# Edits to a minibinder against an XRE family transcriptional regulator

The target was a bacterial XRE family transcriptional regulator.

Target sequence: MIVYDRLWKTMKAKDISQYRLIKYYKISAGQIGRLKENACVSTHTLDVLCTILNCAVEDIVEFRMDSTLASELGVDVSQDAVPSDPSLSSPKTEPQKIPRVSEDQEEDAPSGSF

Starting binder sequence: SGYYKNLSEKEIQEPFEIADEAIKKRDRRMARIMYNIFIEMIKEIEDREIREYLRYLARKLKKVIQ

The two are predicted to dock like this:
Amino acid sequence: MIVYDRLWKTMKAKDISQYRLIKYYKISAGQIGRLKENACVSTHTLDVLCTILNCAVEDIVEFRMDSTLASELGVDVSQDAVPSDPSLSSPKTEPQKIPRVSEDQEEDAPSGSF
Amino acid sequence: SGYYKNLSEKEIQEPFEIADEAIKKRDRRMARIMYNIFIEMIKEIEDREIREYLRYLARKLKKVIQ
Repeated sequence: MIVYDRLWKTMKAKDISQYRLIKYYKISAGQIGRLKENACVSTHTLDVLCTILNCAVEDIVEFRMDSTLASELGVDVSQDAVPSDPSLSSPKTEPQKIPRVSEDQEEDAPSGSF
Repeated sequence: SGYYKNLSEKEIQEPFEIADEAIKKRDRRMARIMYNIFIEMIKEIEDREIREYLRYLARKLKKVIQ
């Protein structure tokens, strides 16, 4: 899932308030609400936020693997992980390395405002 | 009356942050306090988008109260 936890941290670090986003930069209340709910926003919204904050997109968004969505799409995230190996000098030695990994906790998807 | 009409940026932003924390922690007592404050702020704040954001936060606070 795409989350915007970094957005709020970046705003705090740059001393840009939600009030300023709304009042001076004309970000709608609806867009702020969608960002807080980790709901869908346009890439144009990301462009505007990066411009206001003078930051990169990775300072706004973060991808977190969502086991519910992965399951719905038929993606098996557990097979891509490798168990910890105590002998770590030479990374890829030989055989199959498709172990399972604990995924994220479940969460409620907020209803979109479209 | 008129108390909320000419608040500074900081005076408006602080209630937003208190509400955010009450929603995150599901603090019912603080959510009730902030809900009542926001209902009064909505009556006095002239900026339409600030009022819409206050309505958004009030809806979130009400869910915590219930």

None of these binders was made or assayed, so every structure and every effect on binding is a computed prediction.

## Phe16Leu and Glu49Ile

The mutant combining Phe16Leu and Glu49Ile ranked far worse than the starting design, which remained the baseline. Phe16, in binder helix 1, had rested against target Tyr19, while Glu49, in helix 3, had touched target Ser28 and hydrogen-bonded to the backbone of Ala29. The mutant had no reliable binding pose. Losing either the aromatic ring or the hydrogen-bonding carboxylate could have been responsible.

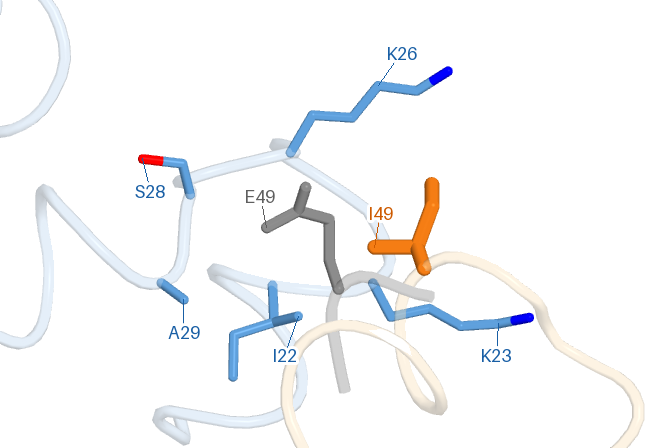
Glu49Ile near target Ser28 and Ala29, with the old side chain in gray, the new one in orange and target residues in blue. Throughout, dashed lines are the polar contacts of just the one model drawn; a bond that most other predictions lack is treated as absent in the text.

## Asp20His and Glu49Ala

Together, Asp20His and Glu49Ala were predicted to be severely damaging. Asp20, in helix 1, had formed a hydrogen bond with target Gln18 and a salt bridge with target Lys36. Histidine lacks the negative charge for that bridge, and alanine cannot reproduce the side-chain hydrogen bond of Glu49. The complex could not be modelled with confidence, and the two effects could not be separated.

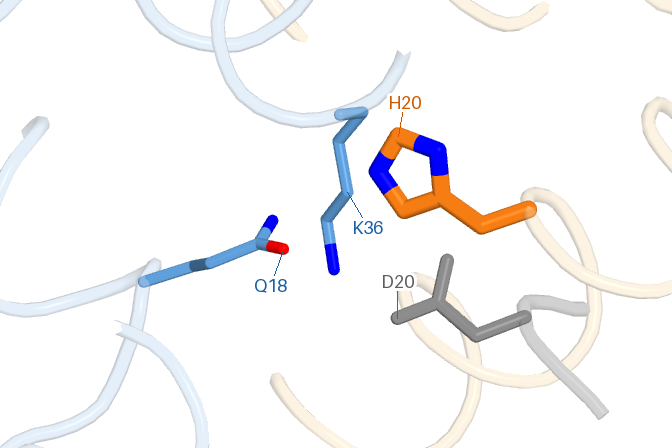
Asp20His with target Gln18 and Lys36.

## Glu9Met

Glu9Met ranked worse than the baseline. In helix 1, Glu9 had hydrogen-bonded to target Ser17, lain against Tyr19 and Arg20, and formed a salt bridge with Arg20. Methionine retained only the contact with Tyr19. A flexible nonpolar chain could evidently still cover the ring, but probably offered little to the hydroxyl and positive charge beside it.

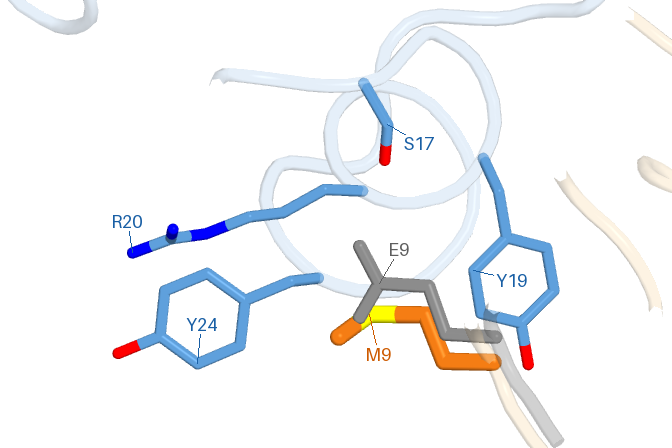
Glu9Met among target Ser17, Tyr19, Arg20 and Tyr24.

## Asp20Asn

On its own, Asp20Asn was predicted to destabilize the complex greatly. No dependable pose remained in which to look for the former bonds to target Gln18 and Lys36. Asparagine has nearly the same shape as aspartate and can still form hydrogen bonds, but it is neutral. The result therefore suggested that the negative charge facing target Lys36 was important.

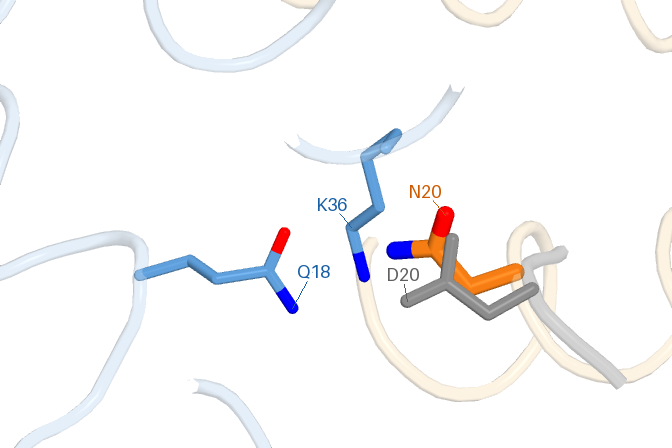
Asp20Asn beside target Gln18 and Lys36.

## Gln13Asp

With Gln13Asp, the modelled interface improved greatly, and this mutant became the baseline. Like the glutamine before it, Asp13 in helix 1 touched target Ser17 and hydrogen-bonded to the backbone of Gln18 and Tyr19. Binder Phe16 also gained a contact with target Gln18.

Since position 13 kept its partners, the explanation may lie in the quality of the bonds. Target Gln18 and Tyr19 sit at the start of a helix, where exposed backbone NH groups suit a short, negatively charged acceptor. The shorter side chain may also have let the binder settle closer.

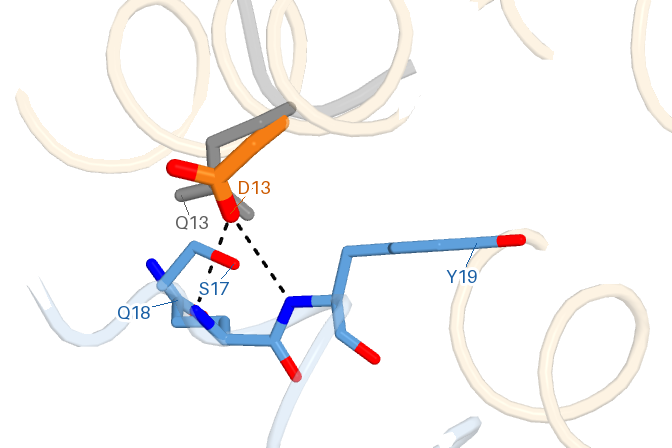
Gln13Asp with target Ser17, Gln18 and Tyr19.

## Ile50Leu and Tyr56Gln

The helix 3 pair Ile50Leu and Tyr56Gln ranked far below the new baseline. Leu50 preserved the isoleucine's contacts with target Tyr19 and Ile22 and also reached Lys23. Tyr56 had covered target Gly33 and Glu37 and hydrogen-bonded to Glu37, whereas Gln56 merely bonded to the backbone of target Ala29. The missing ring seemed the likelier cause, since a glycine leaves an open surface for a flat side chain, although the pairing left this unproven.

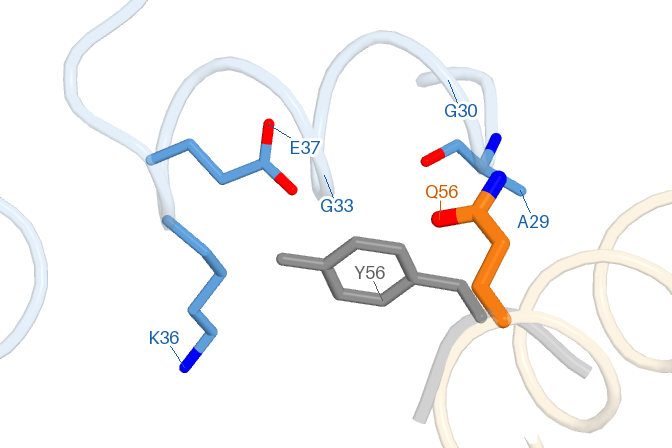
Tyr56Gln near target Ala29, Gly33 and Glu37.

## Asp47Glu and Glu52Pro

The modelled interface deteriorated with Asp47Glu and Glu52Pro. In the loop before helix 3, Glu47 kept the aspartate's salt bridge to target Lys23, and added packing against Lys23 and Tyr19 and a hydrogen bond to Tyr19. Position 52, in helix 3, only grazed target Ala29 before and after. Meanwhile, binder Glu49 left target Ser28 and Ala29 for salt bridges with Lys23 and Lys26.

The new contacts thus did not yield a better design. Proline, which lacks a backbone NH, may have distorted the helix, but neither edit was examined alone.

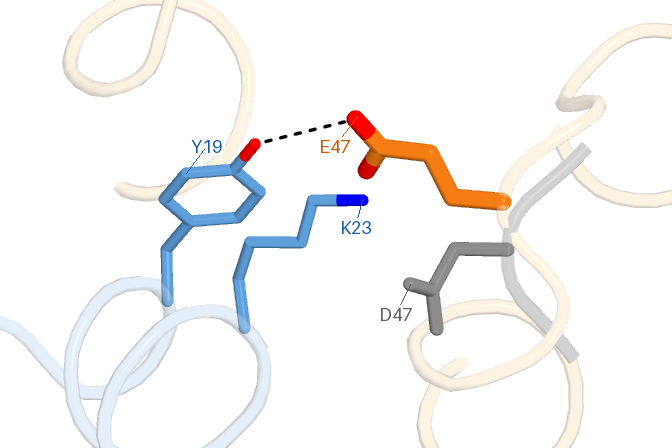
Asp47Glu with target Tyr19 and Lys23.

## Glu9Asp and Asp20Gln

Combining Glu9Asp with Asp20Gln was predicted to be highly damaging, and no convincing pose emerged. Aspartate kept the charge at position 9 but may have been too short to reach target Ser17 and Arg20. Glutamine removed the charge facing target Lys36, as asparagine had done, which might have been enough to explain the result.

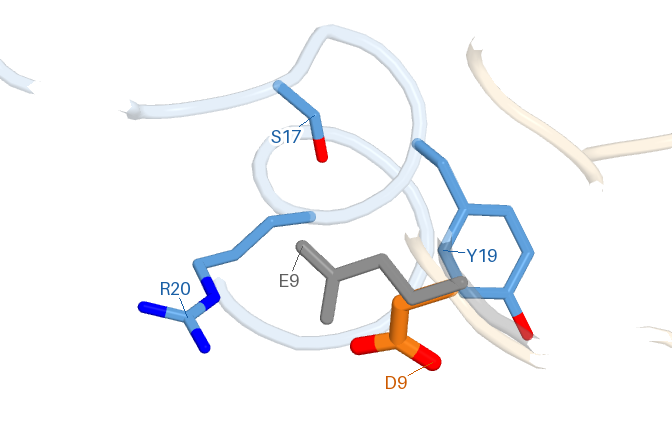
Glu9Asp near target Ser17, Tyr19 and Arg20, with the mutant superimposed on the baseline's pose.

## Asp13Gln and Glu52Asp

A mutant carrying the reversion Asp13Gln along with Glu52Asp ranked far worse. Gln13 still met target Ser17 and the backbone of Gln18 and Tyr19, and Asp52, like the glutamate, hardly reached target Ala29. However, binder Phe16 lost its contact with target Gln18, and binder Glu49 lost its hold on target Ser28 and Ala29. The outcome agreed with the earlier advantage of Asp13, though aspartate's poor fit within helices may have added a cost at position 52.

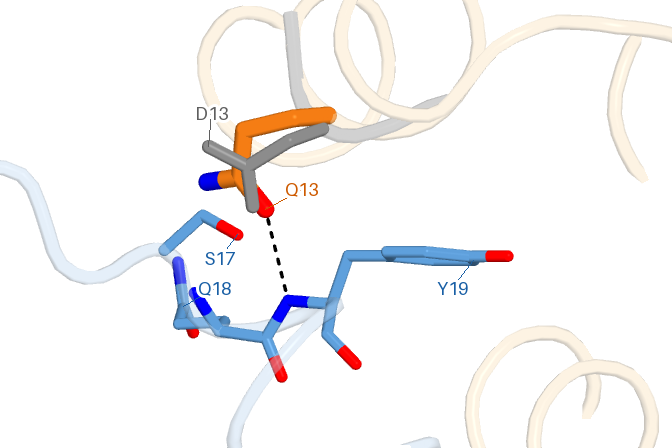
Asp13Gln beside target Ser17, Gln18 and Tyr19.

## Ile50Leu and Tyr53Glu

Ile50Leu with Tyr53Glu was predicted to destabilize the complex severely, leaving the binder's placement uncertain. Ile50 had lain against target Tyr19 and Ile22. Tyr53, one turn further along helix 3, had hydrogen-bonded to target Gln18 and covered Ile22, Ala29 and Ile32. Putting a charge on this nonpolar patch was a plausible cause, especially as Leu50 had previously kept its contacts. Leucine had never been tried alone, however, and could have contributed.

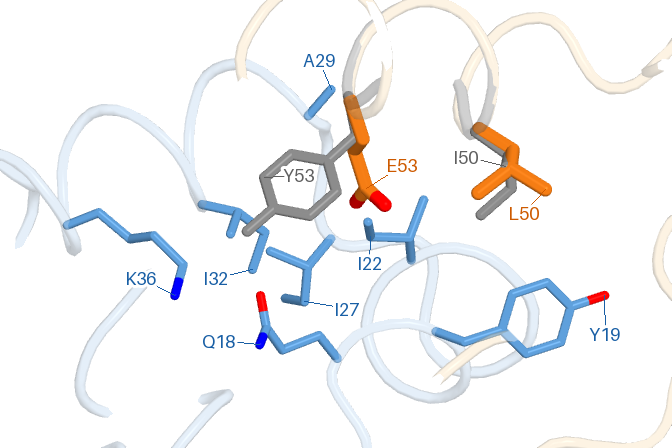
Tyr53Glu and Ile50Leu near target Gln18, Tyr19, Ile22, Ala29 and Ile32, with the mutant superimposed on the baseline's pose.

## Asp20Gly and Ile50Phe

The mutant with Asp20Gly and Ile50Phe ranked far behind the baseline and could not be placed confidently on the target. Glycine removed the side chain that had bonded to target Gln18 and Lys36, and it also tends to loosen helices. Phenylalanine may have crowded target Tyr19 and Ile22, but the known sensitivity of position 20 prevented any firm conclusion about position 50.

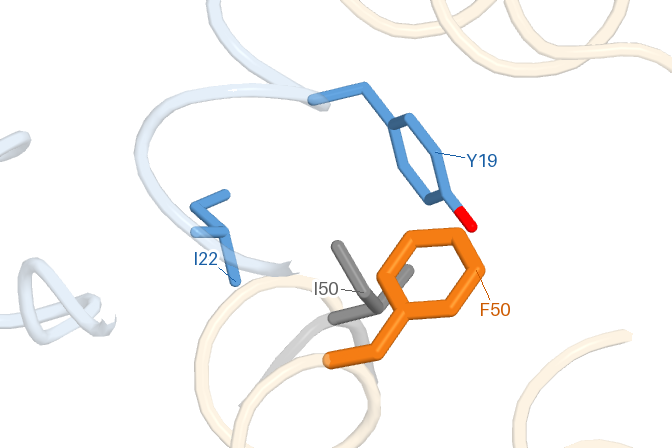
Ile50Phe with target Tyr19 and Ile22.

## Lys5Tyr and Glu49Pro

The predicted effect of Lys5Tyr and Glu49Pro was severely damaging, and no trustworthy pose was obtained. Lys5, in a binder loop, had made no lasting contact with the target. Glu49 had met target Ser28 and the backbone of Ala29, and proline could not replace its hydrogen bond. Isoleucine and alanine shared that shortcoming, but each replacement of Glu49 had come with another edit, so its importance remained an inference.

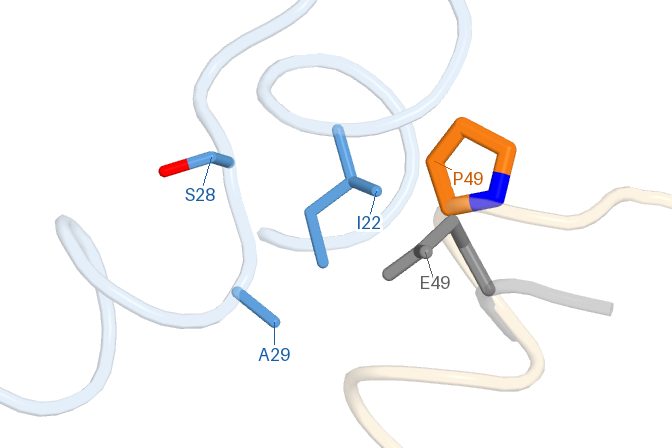
Glu49Pro near target Ile22, Ser28 and Ala29.

## Glu9Gln

Glu9Gln caused a large deterioration of the modelled interface. Gln9 touched only target Tyr19, giving up the hydrogen bond to Ser17 and the packing and salt bridge with Arg20. Binder Asp13 gained a hydrogen bond to target Ser17 but lost the one to the backbone of Gln18, and binder Phe16 also lost contact with that glutamine. As glutamine closely matches glutamate in size, both this result and that of methionine pointed to a need for the carboxylate.

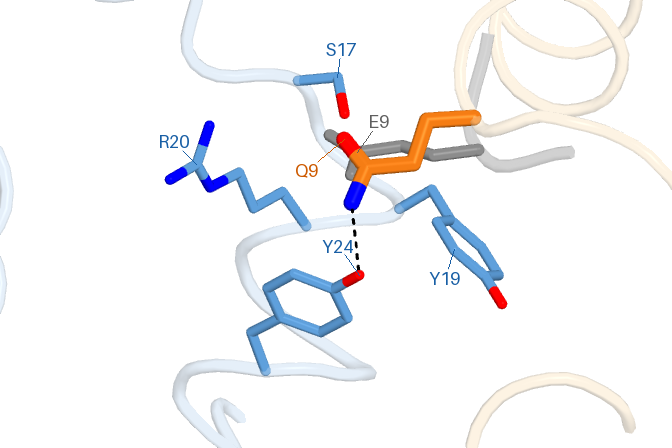
Glu9Gln among target Ser17, Tyr19, Arg20 and Tyr24.

## Tyr56Glu

The single edit Tyr56Glu ranked far worse and gave no credible pose. It removed the ring that had covered target Gly33 and the hydroxyl suited to bonding with target Glu37. It also introduced a negative charge near that glutamate, so repulsion may have compounded the loss of packing.

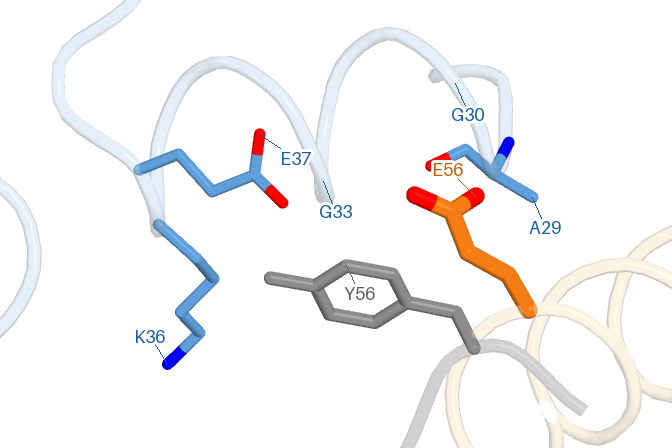
Tyr56Glu near target Gly33, Lys36 and Glu37.

## Tyr56His

Tyr56His was likewise predicted to be strongly destabilizing, with the binding mode left unresolved. Histidine is aromatic and can donate a hydrogen bond, but it is shorter and more polar than tyrosine. Taken with glutamine and glutamate, it suggested that this position needed a side chain large enough to cover target Gly33 while bonding to Glu37.

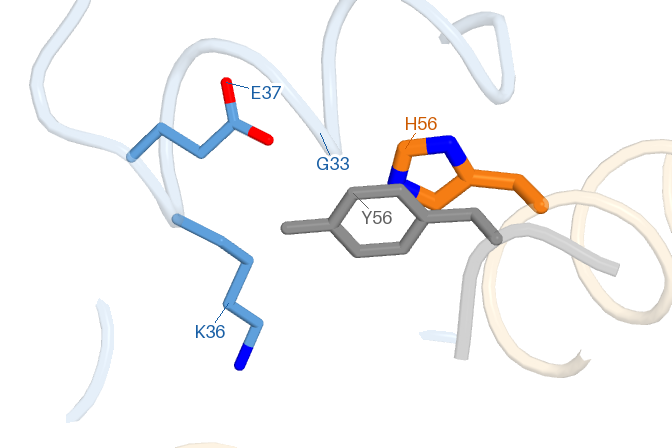
Tyr56His with target Gly33, Lys36 and Glu37.

## Pro15Lys and Glu52Ala

Pro15Lys together with Glu52Ala was predicted to be highly advantageous, and both edits entered the baseline. Position 15, in helix 1, had no persistent target contact with either side chain, and position 52 still only brushed target Ala29. These contacts did not explain the gain. Lysine and alanine both suit helices, so the edits may have steadied the binder's own fold, particularly by removing a proline, but neither could be credited separately.

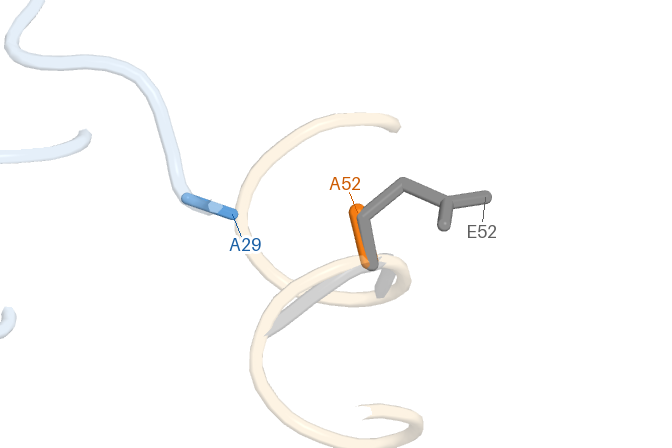
Glu52Ala beside target Ala29.

## The final design and the target's preferences

The best design carried Gln13Asp, Pro15Lys and Glu52Ala. It ranked far better than the starting design, and its interface was predicted with confidence.

Final binder sequence: SGYYKNLSEKEIDEKFEIADEAIKKRDRRMARIMYNIFIEMIKEIEDREIRAYLRYLARKLKKVIQ

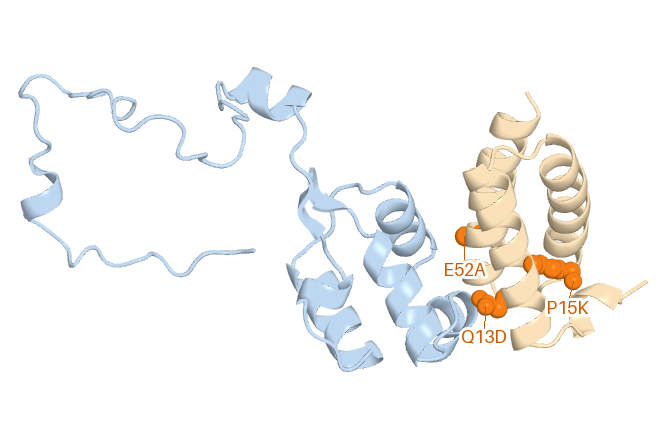
The final complex, with the target in pale blue, the binder in pale orange and the side chains that differ from the start as orange spheres.

In this model, binder Glu17 formed a salt bridge with target Lys12. Two starting salt bridges, from binder Glu9 to target Arg20 and from binder Lys60 to target Glu37, no longer appeared, although Glu9 kept its contacts with target Ser17 and Tyr19.

Along helix 1, the predictions favored carboxylates at three positions, each supported by a single edit: Glu9 by target Ser17, Asp13 against the backbone of target Gln18 and Tyr19, and Asp20 between target Gln18 and Lys36. Even closely similar amides fared much worse. Between these acids, binder Ile12 and Phe16 supplied nonpolar cover for target Tyr19.

On helix 3, the predictions most clearly favored Tyr56 over target Gly33 and Glu37. Less directly, they supported keeping Tyr53 on the patch around target Ile22 and Ile32, Ile50 against target Tyr19 and Ile22, and Glu49 by target Ser28 and Ala29. In the adjoining loop, an acid at position 47 paired with target Lys23. Overall, the models favored helix-forming residues at the peripheral positions 15 and 52, and argued against neutralizing the three key acids, replacing either interface tyrosine with a smaller polar residue, or leaving proline within the binding helices.